# Nanobody design against an X8 domain-containing protein

The target is an X8 domain-containing protein from the 50 kb inversion clade.

Target sequence: MAKSTSSLVFLFIFPLLLSCNNLGRNVKFAYGLEAQKSWCVAKPSSSDSTLENNIQYACSILGDCKMIQPGGSCFDPNNLLNHASVVMNQYYAFSGGNGWNCYFAGSGLIAVSDPSYDNCKYA

Starting nanobody, numbered sequentially along the chain: QVQLVETGGGLVQPGGSLKLSCAASGSISSISLFGWYRQAPGKQRELVATMWSLGYTNSEDSVKGRFTISRDNAKNTVYLQMNSLKPEDTAVYYCNALSLRGNAPEYWGQGTQVTVSS

Predicted complex (target, then binder):
């Protein structure tokens, strides 16, 4: 009964977009196609060695990764996934934010929600 | 599980050089970040330089251009080359190792005294 019609209406007008909203991006998307801000983070399934390689590569290009060392604004939580995500994104933003800048041997994941937290601001 | 032993401290005149060694043993393949810290009398311990496991390094502004962290993988030893030493560099220098794997354990050496004086 009417499920197909209701499903289409839900897809176009459902508040999920507003509930999941990064409101600025949703508003831009609704009014027309504009490039939306995106971030690069590490896939949670990435191995420790991959995450270490990503840190080495990104930091060598960036020349400054003090944000992920002790005392840095992005040091906590103190784990490889967090540290790699921060510097992978810094590299992604530095390099122009193109999809290939988030490849990292298949370990990069494009995010459309700002992953910043506390004092750790993703570029 | 990781043991760190600093050597190479001593007395040196201003403008002189000294190279500290931090010999690491145990489960060192799990270490993500090596660091050198120092603590002068009556001061808080401060970070001096860091090295990530694959070789990326930073030195803090107060020692940039004068101190260089390096590593000899064959000897499992991390170094701090200290050049153009000043009396203000007088401190106990500590080696630190941090694993970012598992429960993120942290390891400290017992420290080595560096004294810069005439």
């Amino acid at each position: 009964m009417a499920k197909s019609t209701s499903s289409l209406v839900f897809l176009f007008i459902f508040p999920l977009l507003l509930s999941c909203n990064n409101l600025g991006r949703n508003v831009k998307f609704a009014y027309g196609l504009e490039a939306q801000k995106s971030w690069c983070v590490a896939k949670p399934s990435s191995s420790d060695s991959t995450l270490e390689n990503n840190i080495q590569y990104a930091c060598s290009i960036l020349g400054d990764c003090k944000m992920i060392q002790p005392g840095g604004s992005c040091f906590d939580p103190n784990n490889l996934l967090n540290h790699a995500s921060v510097v992978m994104n810094q590299y992604y933003a530095f390099s122009g934010g193109n999809g290939w800048n988030c490849y990292f041997a298949g370990s990069g994941l494009i995010a459309v929600s700002d992953p910043s937290y506390d004092n750790c601001k993703y570029a | 599980q990781v043991q760190l032993v600093e050597t190479g401290g001593g007395l040196v005149q201003p403008g002189g050089s000294l190279k500290l060694s931090c010999a690491a043993s145990g489960s060192i393949s799990s270490i993500s970040l090596f660091g050198w810290y120092r603590q002068a009398p009556g001061k808080q311990r401060e970070l001096v330089a860091t090295m990530w496991s694959l070789g990326y390094t930073n030195s803090e502004d107060s020692v940039k251009g004068r101190f260089t962290i390096s590593r000899d993988n064959a000897k499992n030893t991390v170094y701090l080359q200290m050049n153009s030493l000043k009396p203000e560099d007088t401190a106990v220098y500590y080696c630190n190792a941090l694993s970012l794997r598992g429960n993120a354990p942290e390891y400290w050496g017992q420290g080595t005294q560096v004294t810069v004086s005439s």

All structures and outcomes here come from computed predictions of the interface, not from measurements of binding.

## Trial 1: Ser32 to Thr, Tyr56 to Phe

The binder's Ser32, in CDR1, hydrogen-bonds to target Glu52. Tyr56, in CDR2, lies against target Cys59, Ser60 and Cys65 and hydrogen-bonds to the backbone of Gly63, Asp64 and Cys65.

Predicted affinity rises, and this design becomes the running best. Thr32 only grazes Glu52, which now bonds to binder Ser53. Phe56 loses the hydroxyl's bonds but packs against the target surface and keeps its backbone bond to Gln56, while binder Asn58 picks up the Cys65 backbone. The ring may matter more than the hydroxyl.

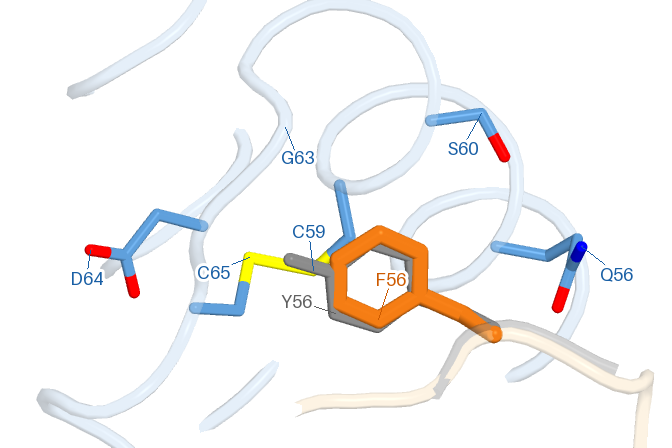
Tyr56 to Phe beside target Gln56, Cys59, Ser60 and Gly63 to Cys65, with the old side chain gray, the new one orange and the target blue. Only one of the repeated predictions is pictured each time, with dashes for its possible hydrogen bonds; the text follows the consensus of the predictions, so the two can differ.

## Trial 2: Asn58 to Asp, Ser99 to Asn

Besides its bond to target Cys65, Asn58 in CDR2 rests against Lys66. Ser99, in CDR3, has no lasting target contact.

The modelled interaction gets stronger, so both substitutions are kept. The pose shifts, and Asp58 adds a hydrogen bond to target Gln69 while holding Cys65. Nearby Lys66 may offset its repulsion from target Asp64. Asn99 stays clear of the target, though an indirect effect is possible.

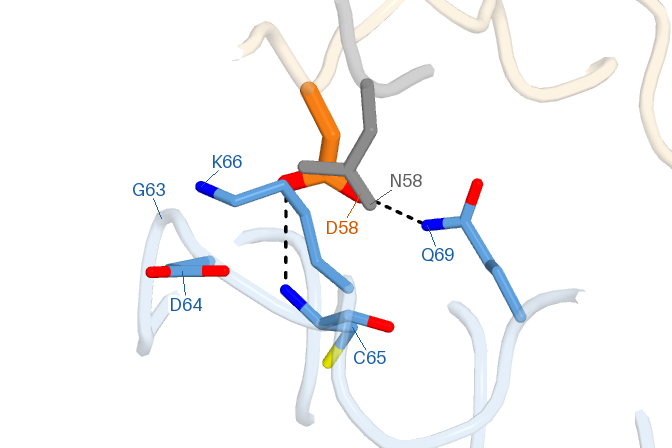
Asn58 to Asp with target Gly63 to Lys66 and Gln69.

## Trial 3: Leu33 to Ala, Pro105 to Arg

Leu33, in CDR1, leans on target Gln69, while Pro105 in CDR3 has no steady partner.

The pair is expected to help and joins the running best. Neither new residue holds a target contact, so the cause is unclear. Elsewhere, binder Trp52 reaches Gln69, and framework Tyr37 and Glu60 gain bonds to the target's Pro70 backbone and Lys66, respectively.

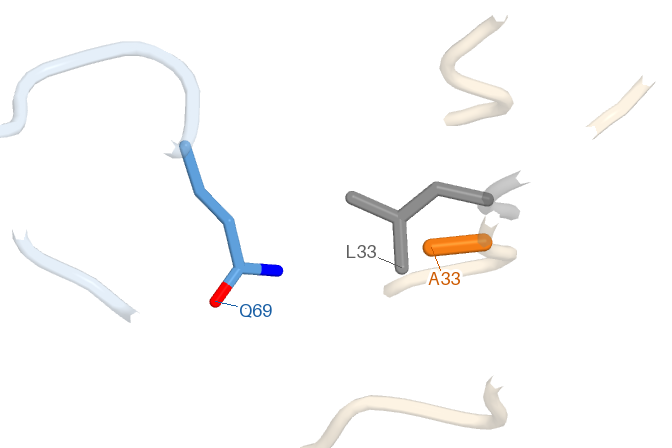
Leu33 to Ala near target Gln69.

## Trial 4: Trp52 to Phe, Glu106 to Asp

Trp52, in CDR2, covers target Gln56, Cys59, Cys65 and Gln69. Glu106, in CDR3, lies along target Pro70 and Phe75.

Predicted affinity falls sharply, and the running best stands. Phe52 no longer reaches Cys65, Asp106 loses Phe75, and the salt bridge from binder Glu60 to target Lys66 disappears. Shortening both side chains probably loosens the packing, but their effects cannot be separated.

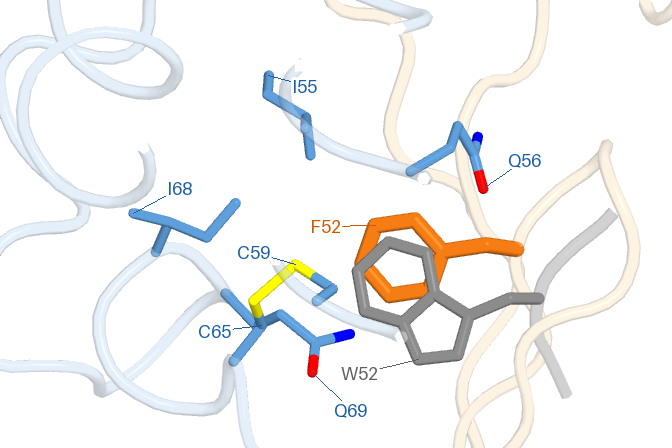
Trp52 to Phe among target Ile55, Gln56, Cys59, Cys65, Ile68 and Gln69.

## Trial 5: Leu54 to Asn, Leu100 to Val

Leu54, in CDR2, packs against target Gln56 and bonds to it through the backbone. Leu100, in CDR3, touches target Ile55.

The modelled interaction gets much weaker, and both leucines stay. The variant has no reliable pose to inspect. Making one leucine polar and shortening the other may remove needed nonpolar contact with the target helix.

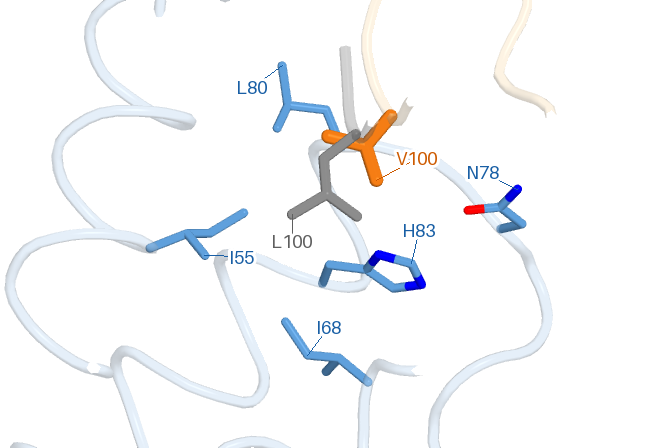
Leu100 to Val with target Ile55, Ile68, Asn78, Leu80 and His83.

## Trial 6: Leu98 to Lys, Asn103 to Asp

Both positions are in CDR3. Leu98 sits against target Gln69 and Pro70, and Asn103 just brushes target Asn78 and Asn79.

These substitutions are expected to hurt badly and are dropped. No convincing complex emerges. A charged lysine plausibly suits the nonpolar Pro70 poorly, although Asp103 may contribute.

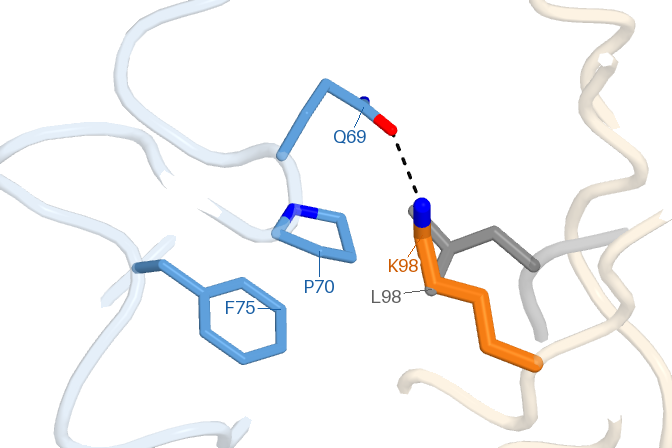
Leu98 to Lys beside target Gln69, Pro70 and Phe75.

## Trial 7: Leu100 to Ala, Gly102 to Arg, Asn103 to Glu, Ala104 to Gly

In CDR3, Leu100 touches target Ile55, Gly102 makes backbone bonds to Asp48 and Leu80, and Asn103 skims Asn78 and Asn79. Ala104 meets target Phe75 and bonds to Asn78.

Predicted affinity falls, leaving the running best unchanged. Ala100 trades Ile55 for Asn79 and Leu80, taking over the Leu80 backbone bond. Arg102 and Glu103 find no stable partners, and Gly104 keeps Asn78 but loses Phe75. Replacing Gly102 may disfavor the loop's shape, though any of the four could be responsible.

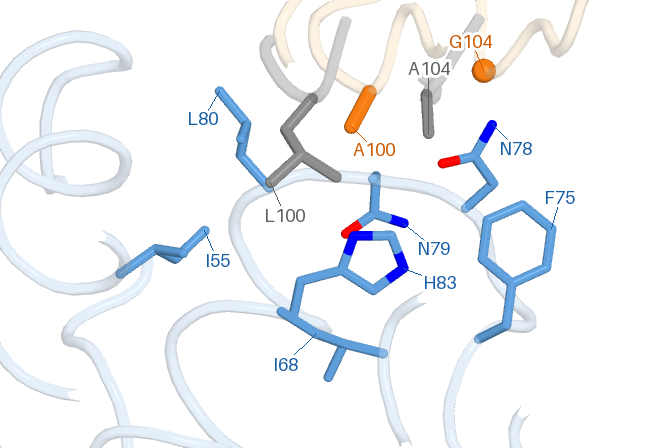
Leu100 to Ala and Ala104 to Gly near target Ile55, Phe75, Asn78 to Leu80 and His83.

## Trial 8: Leu98 to Ala, Gly102 to Met

Leu98 packs against target Gln69 and Pro70, while the Gly102 backbone bonds to target Asp48 and Leu80.

The modelled interaction weakens greatly, and neither substitution is kept. The binder cannot be placed with confidence. Alanine may be too short to cover Pro70, and methionine may crowd a turn that suits glycine.

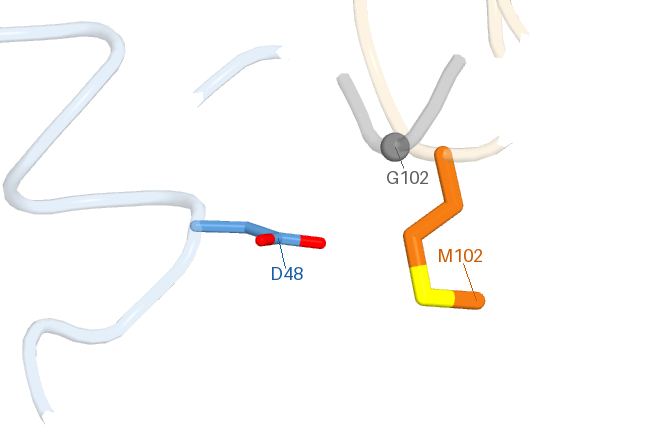
Gly102 to Met near target Asp48.

## Trial 9: Phe34 to Met, Trp52 to Phe, Ser53 to Arg, Ala104 to Gly

Phe34, in CDR1, has no regular target contact. In CDR2, Trp52 spans target Gln56, Cys59, Cys65 and Gln69, and Ser53 hydrogen-bonds to Gln56. Ala104 contacts target Phe75 and Asn78.

Predicted affinity rises, and all four substitutions enter the running best. Arg53 forms a salt bridge with target Glu52, a plausible but unproven source of the gain. Phe52 fits against Ile55, Cys59 and Gln69, Gly104 only grazes Asn78, and Met34 stays off the target. Phe52 and Gly104 each appeared in an earlier setback, so those losses may reflect the substitutions that accompanied them.

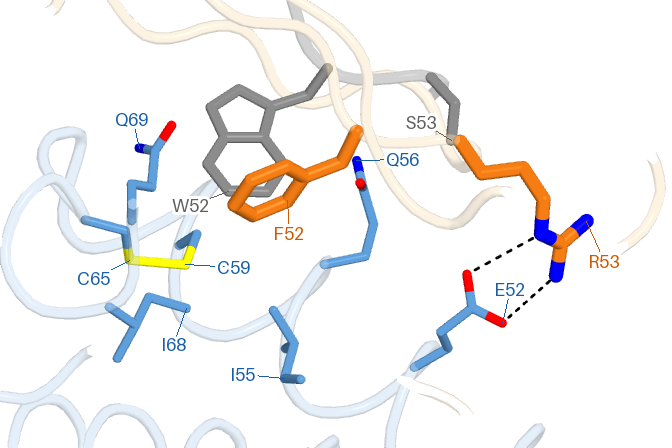
Trp52 to Phe and Ser53 to Arg with target Glu52, Ile55, Gln56, Cys59 and Gln69.

## Trial 10: Phe56 to Ser, Arg101 to His

Phe56 covers target Cys59, Ser60, Gly63 and Cys65. Arg101, in CDR3, lies against target Asp48 and forms a salt bridge with Glu52.

A steep fall in predicted affinity keeps this pair out of the running best. There is no trustworthy pose. Serine lacks the ring's surface, and the shorter, mostly neutral histidine is probably a poor partner for the acidic patch.

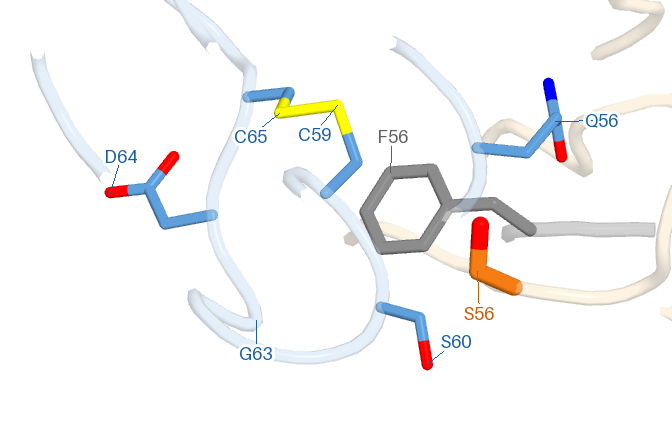
Phe56 to Ser beside target Gln56, Cys59, Ser60 and Gly63 to Cys65.

## Trial 11: Leu54 to Thr, Phe56 to Ile, Asp58 to Val, Arg101 to Leu

Leu54 rests on target Glu52, Asn53 and Gln56, and Phe56 on the patch around Cys59. Asp58 bonds to target Cys65, Lys66 and Gln69, while Arg101 pairs with Glu52.

The modelled interaction gets far weaker, and the set is discarded. Without a dependable pose, the cause is uncertain. Two salt bridges become impossible, and two packing side chains shrink at once.

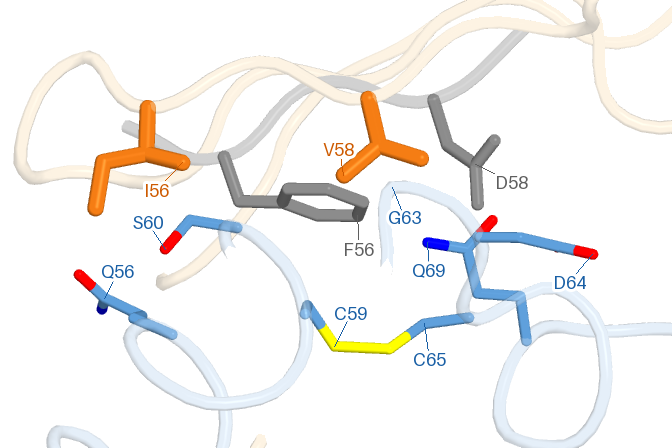
Phe56 to Ile and Asp58 to Val with target Gln56, Cys59, Ser60, Gly63 to Cys65 and Gln69.

## Trial 12: Gly102 to Ala, Gly104 to Tyr

These CDR3 glycines touch the target only lightly, Gly102 at Asp48 and Asn79, and Gly104 at Asn78.

The pair is expected to hurt, so the glycines remain. Ala102 drifts out of contact, and Tyr104 does no more than brush Asn78. Such small contact changes explain little, and the cost may lie in loop conformation.

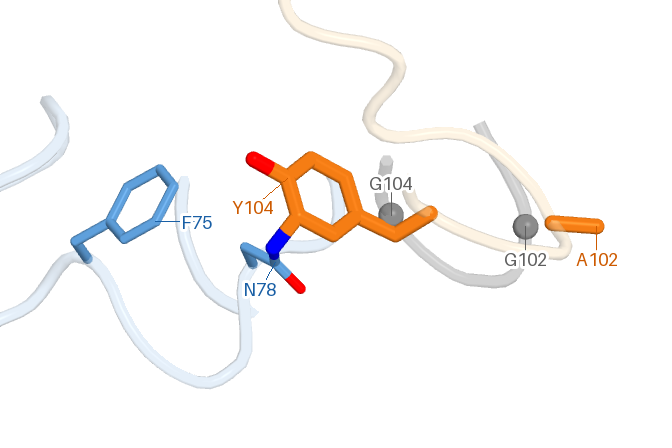
Gly102 to Ala and Gly104 to Tyr near target Phe75 and Asn78.

## Trial 13: Arg101 to Pro, Gly104 to Glu

Arg101 engages target Asp48 and Glu52, while Gly104 sits at the edge of target Asn78.

Predicted affinity falls a long way, and the running best holds. The prediction settles on no clear pose. Proline removes the positive charge and restricts the backbone, and glutamate adds negative charge near an already acidic surface, so either could be costly.

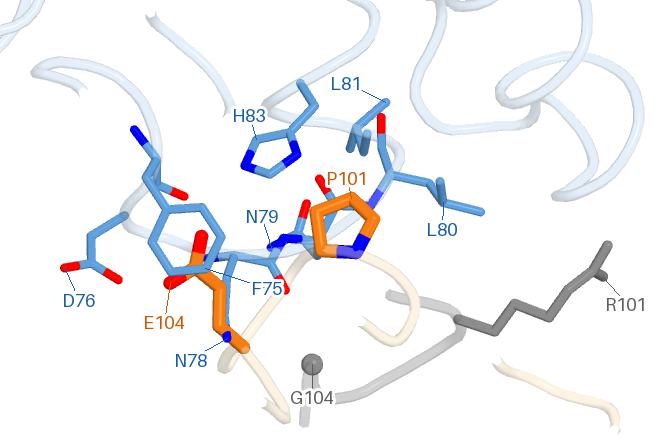
Arg101 to Pro and Gly104 to Glu, laid onto the earlier design's pose, with target Phe75, Asp76, Asn78 to Leu81 and His83.

## Trial 14: Asp58 to Val, Ser59 to Asn

Asp58 forms a salt bridge with target Lys66 and hydrogen-bonds to Gln69 and the Cys65 and Lys66 backbone. Its CDR2 neighbor Ser59 bonds to Lys66 through its own backbone.

The modelled interaction is much weaker, and both substitutions are set aside. Val58 merely packs against Lys66, Asn59 hardly touches it, and binder Leu47, Thr50 and Phe52 lose contacts with Gln69. Binder Asp61 gains a salt bridge to Lys66, but this apparently cannot replace the lost polar network.

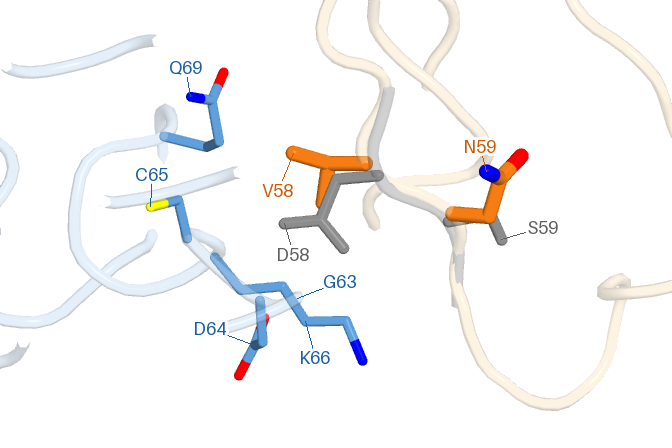
Asp58 to Val and Ser59 to Asn with target Gly63 to Lys66 and Gln69.

## Trial 15: Phe56 to Met, Leu98 to Phe, Leu100 to Ile, Arg105 to Ser

Phe56 covers target Cys59, Ser60, Gly63 and Cys65. Leu98 meets target Pro70 and Phe75, Leu100 lies along Asn78 to Leu80, and Arg105 grazes Asn78.

This combination is expected to hurt severely and is not carried forward. Met56 retains its backbone bond to Gln56 but packs only against Cys59, and binder Phe52 loses Ile55 and Cys59. In CDR3, Phe98 adds Gln69, Ile100 trades Asn78 for His83, and Ser105 gains a backbone bond to Asn78. Poorer CDR2 packing seems the likeliest cause, though it is not isolated.

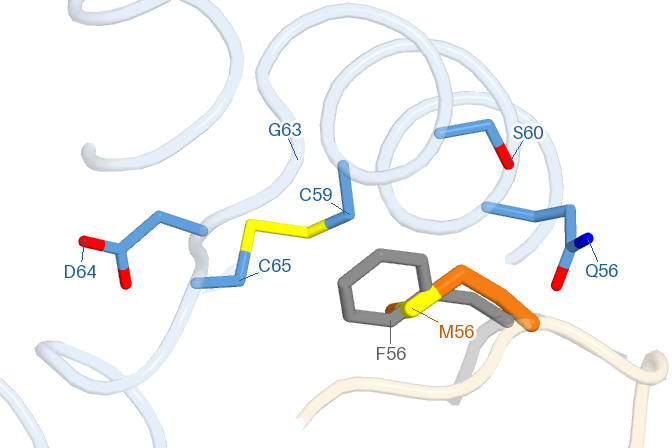
Phe56 to Met beside target Gln56, Cys59, Ser60 and Gly63 to Cys65.

## The overall best design

The design from trial 9 is the best, with a confidently modelled interface and predicted affinity far above the start.

Final sequence: QVQLVETGGGLVQPGGSLKLSCAASGSISSITAMGWYRQAPGKQRELVATMFRLGFTDSEDSVKGRFTISRDNAKNTVYLQMNSLKPEDTAVYYCNALNLRGNGREYWGQGTQVTVSS

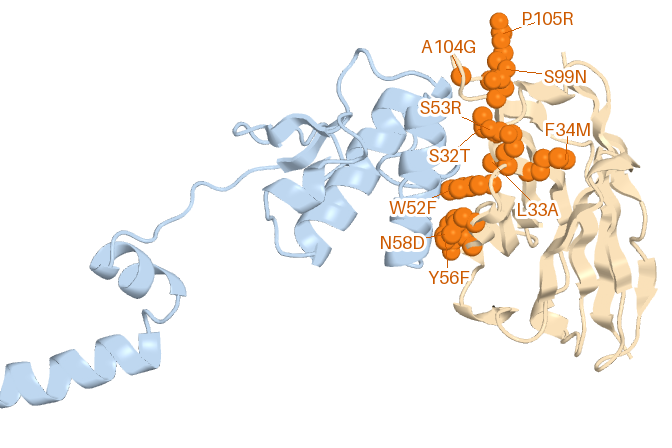
The whole complex, with the target pale blue, the binder pale orange and side chains that differ from the start as orange spheres.

## What the predictions favor

Substitutions always came in groups, so each preference is an inference. In CDR2, the predictions favor aromatic rings at binder positions 52 and 56, around target Cys59, and leucine at 54 against the Glu52 to Gln56 helix. Asp58 suits the target's Cys65 backbone, Lys66 and Gln69. Arginines at 53 and 101 complement target Glu52.

In CDR3, they favor Leu98 against target Pro70 and Phe75, Leu100 along Asn78 to Leu80, Glu106 beside Phe75, glycine at 102 and a small residue at 104.

The predictions argue against losing the ring at 56, placing valine at 58, removing Arg101, replacing the leucines at 54, 98 and 100, or adding a side chain at 102.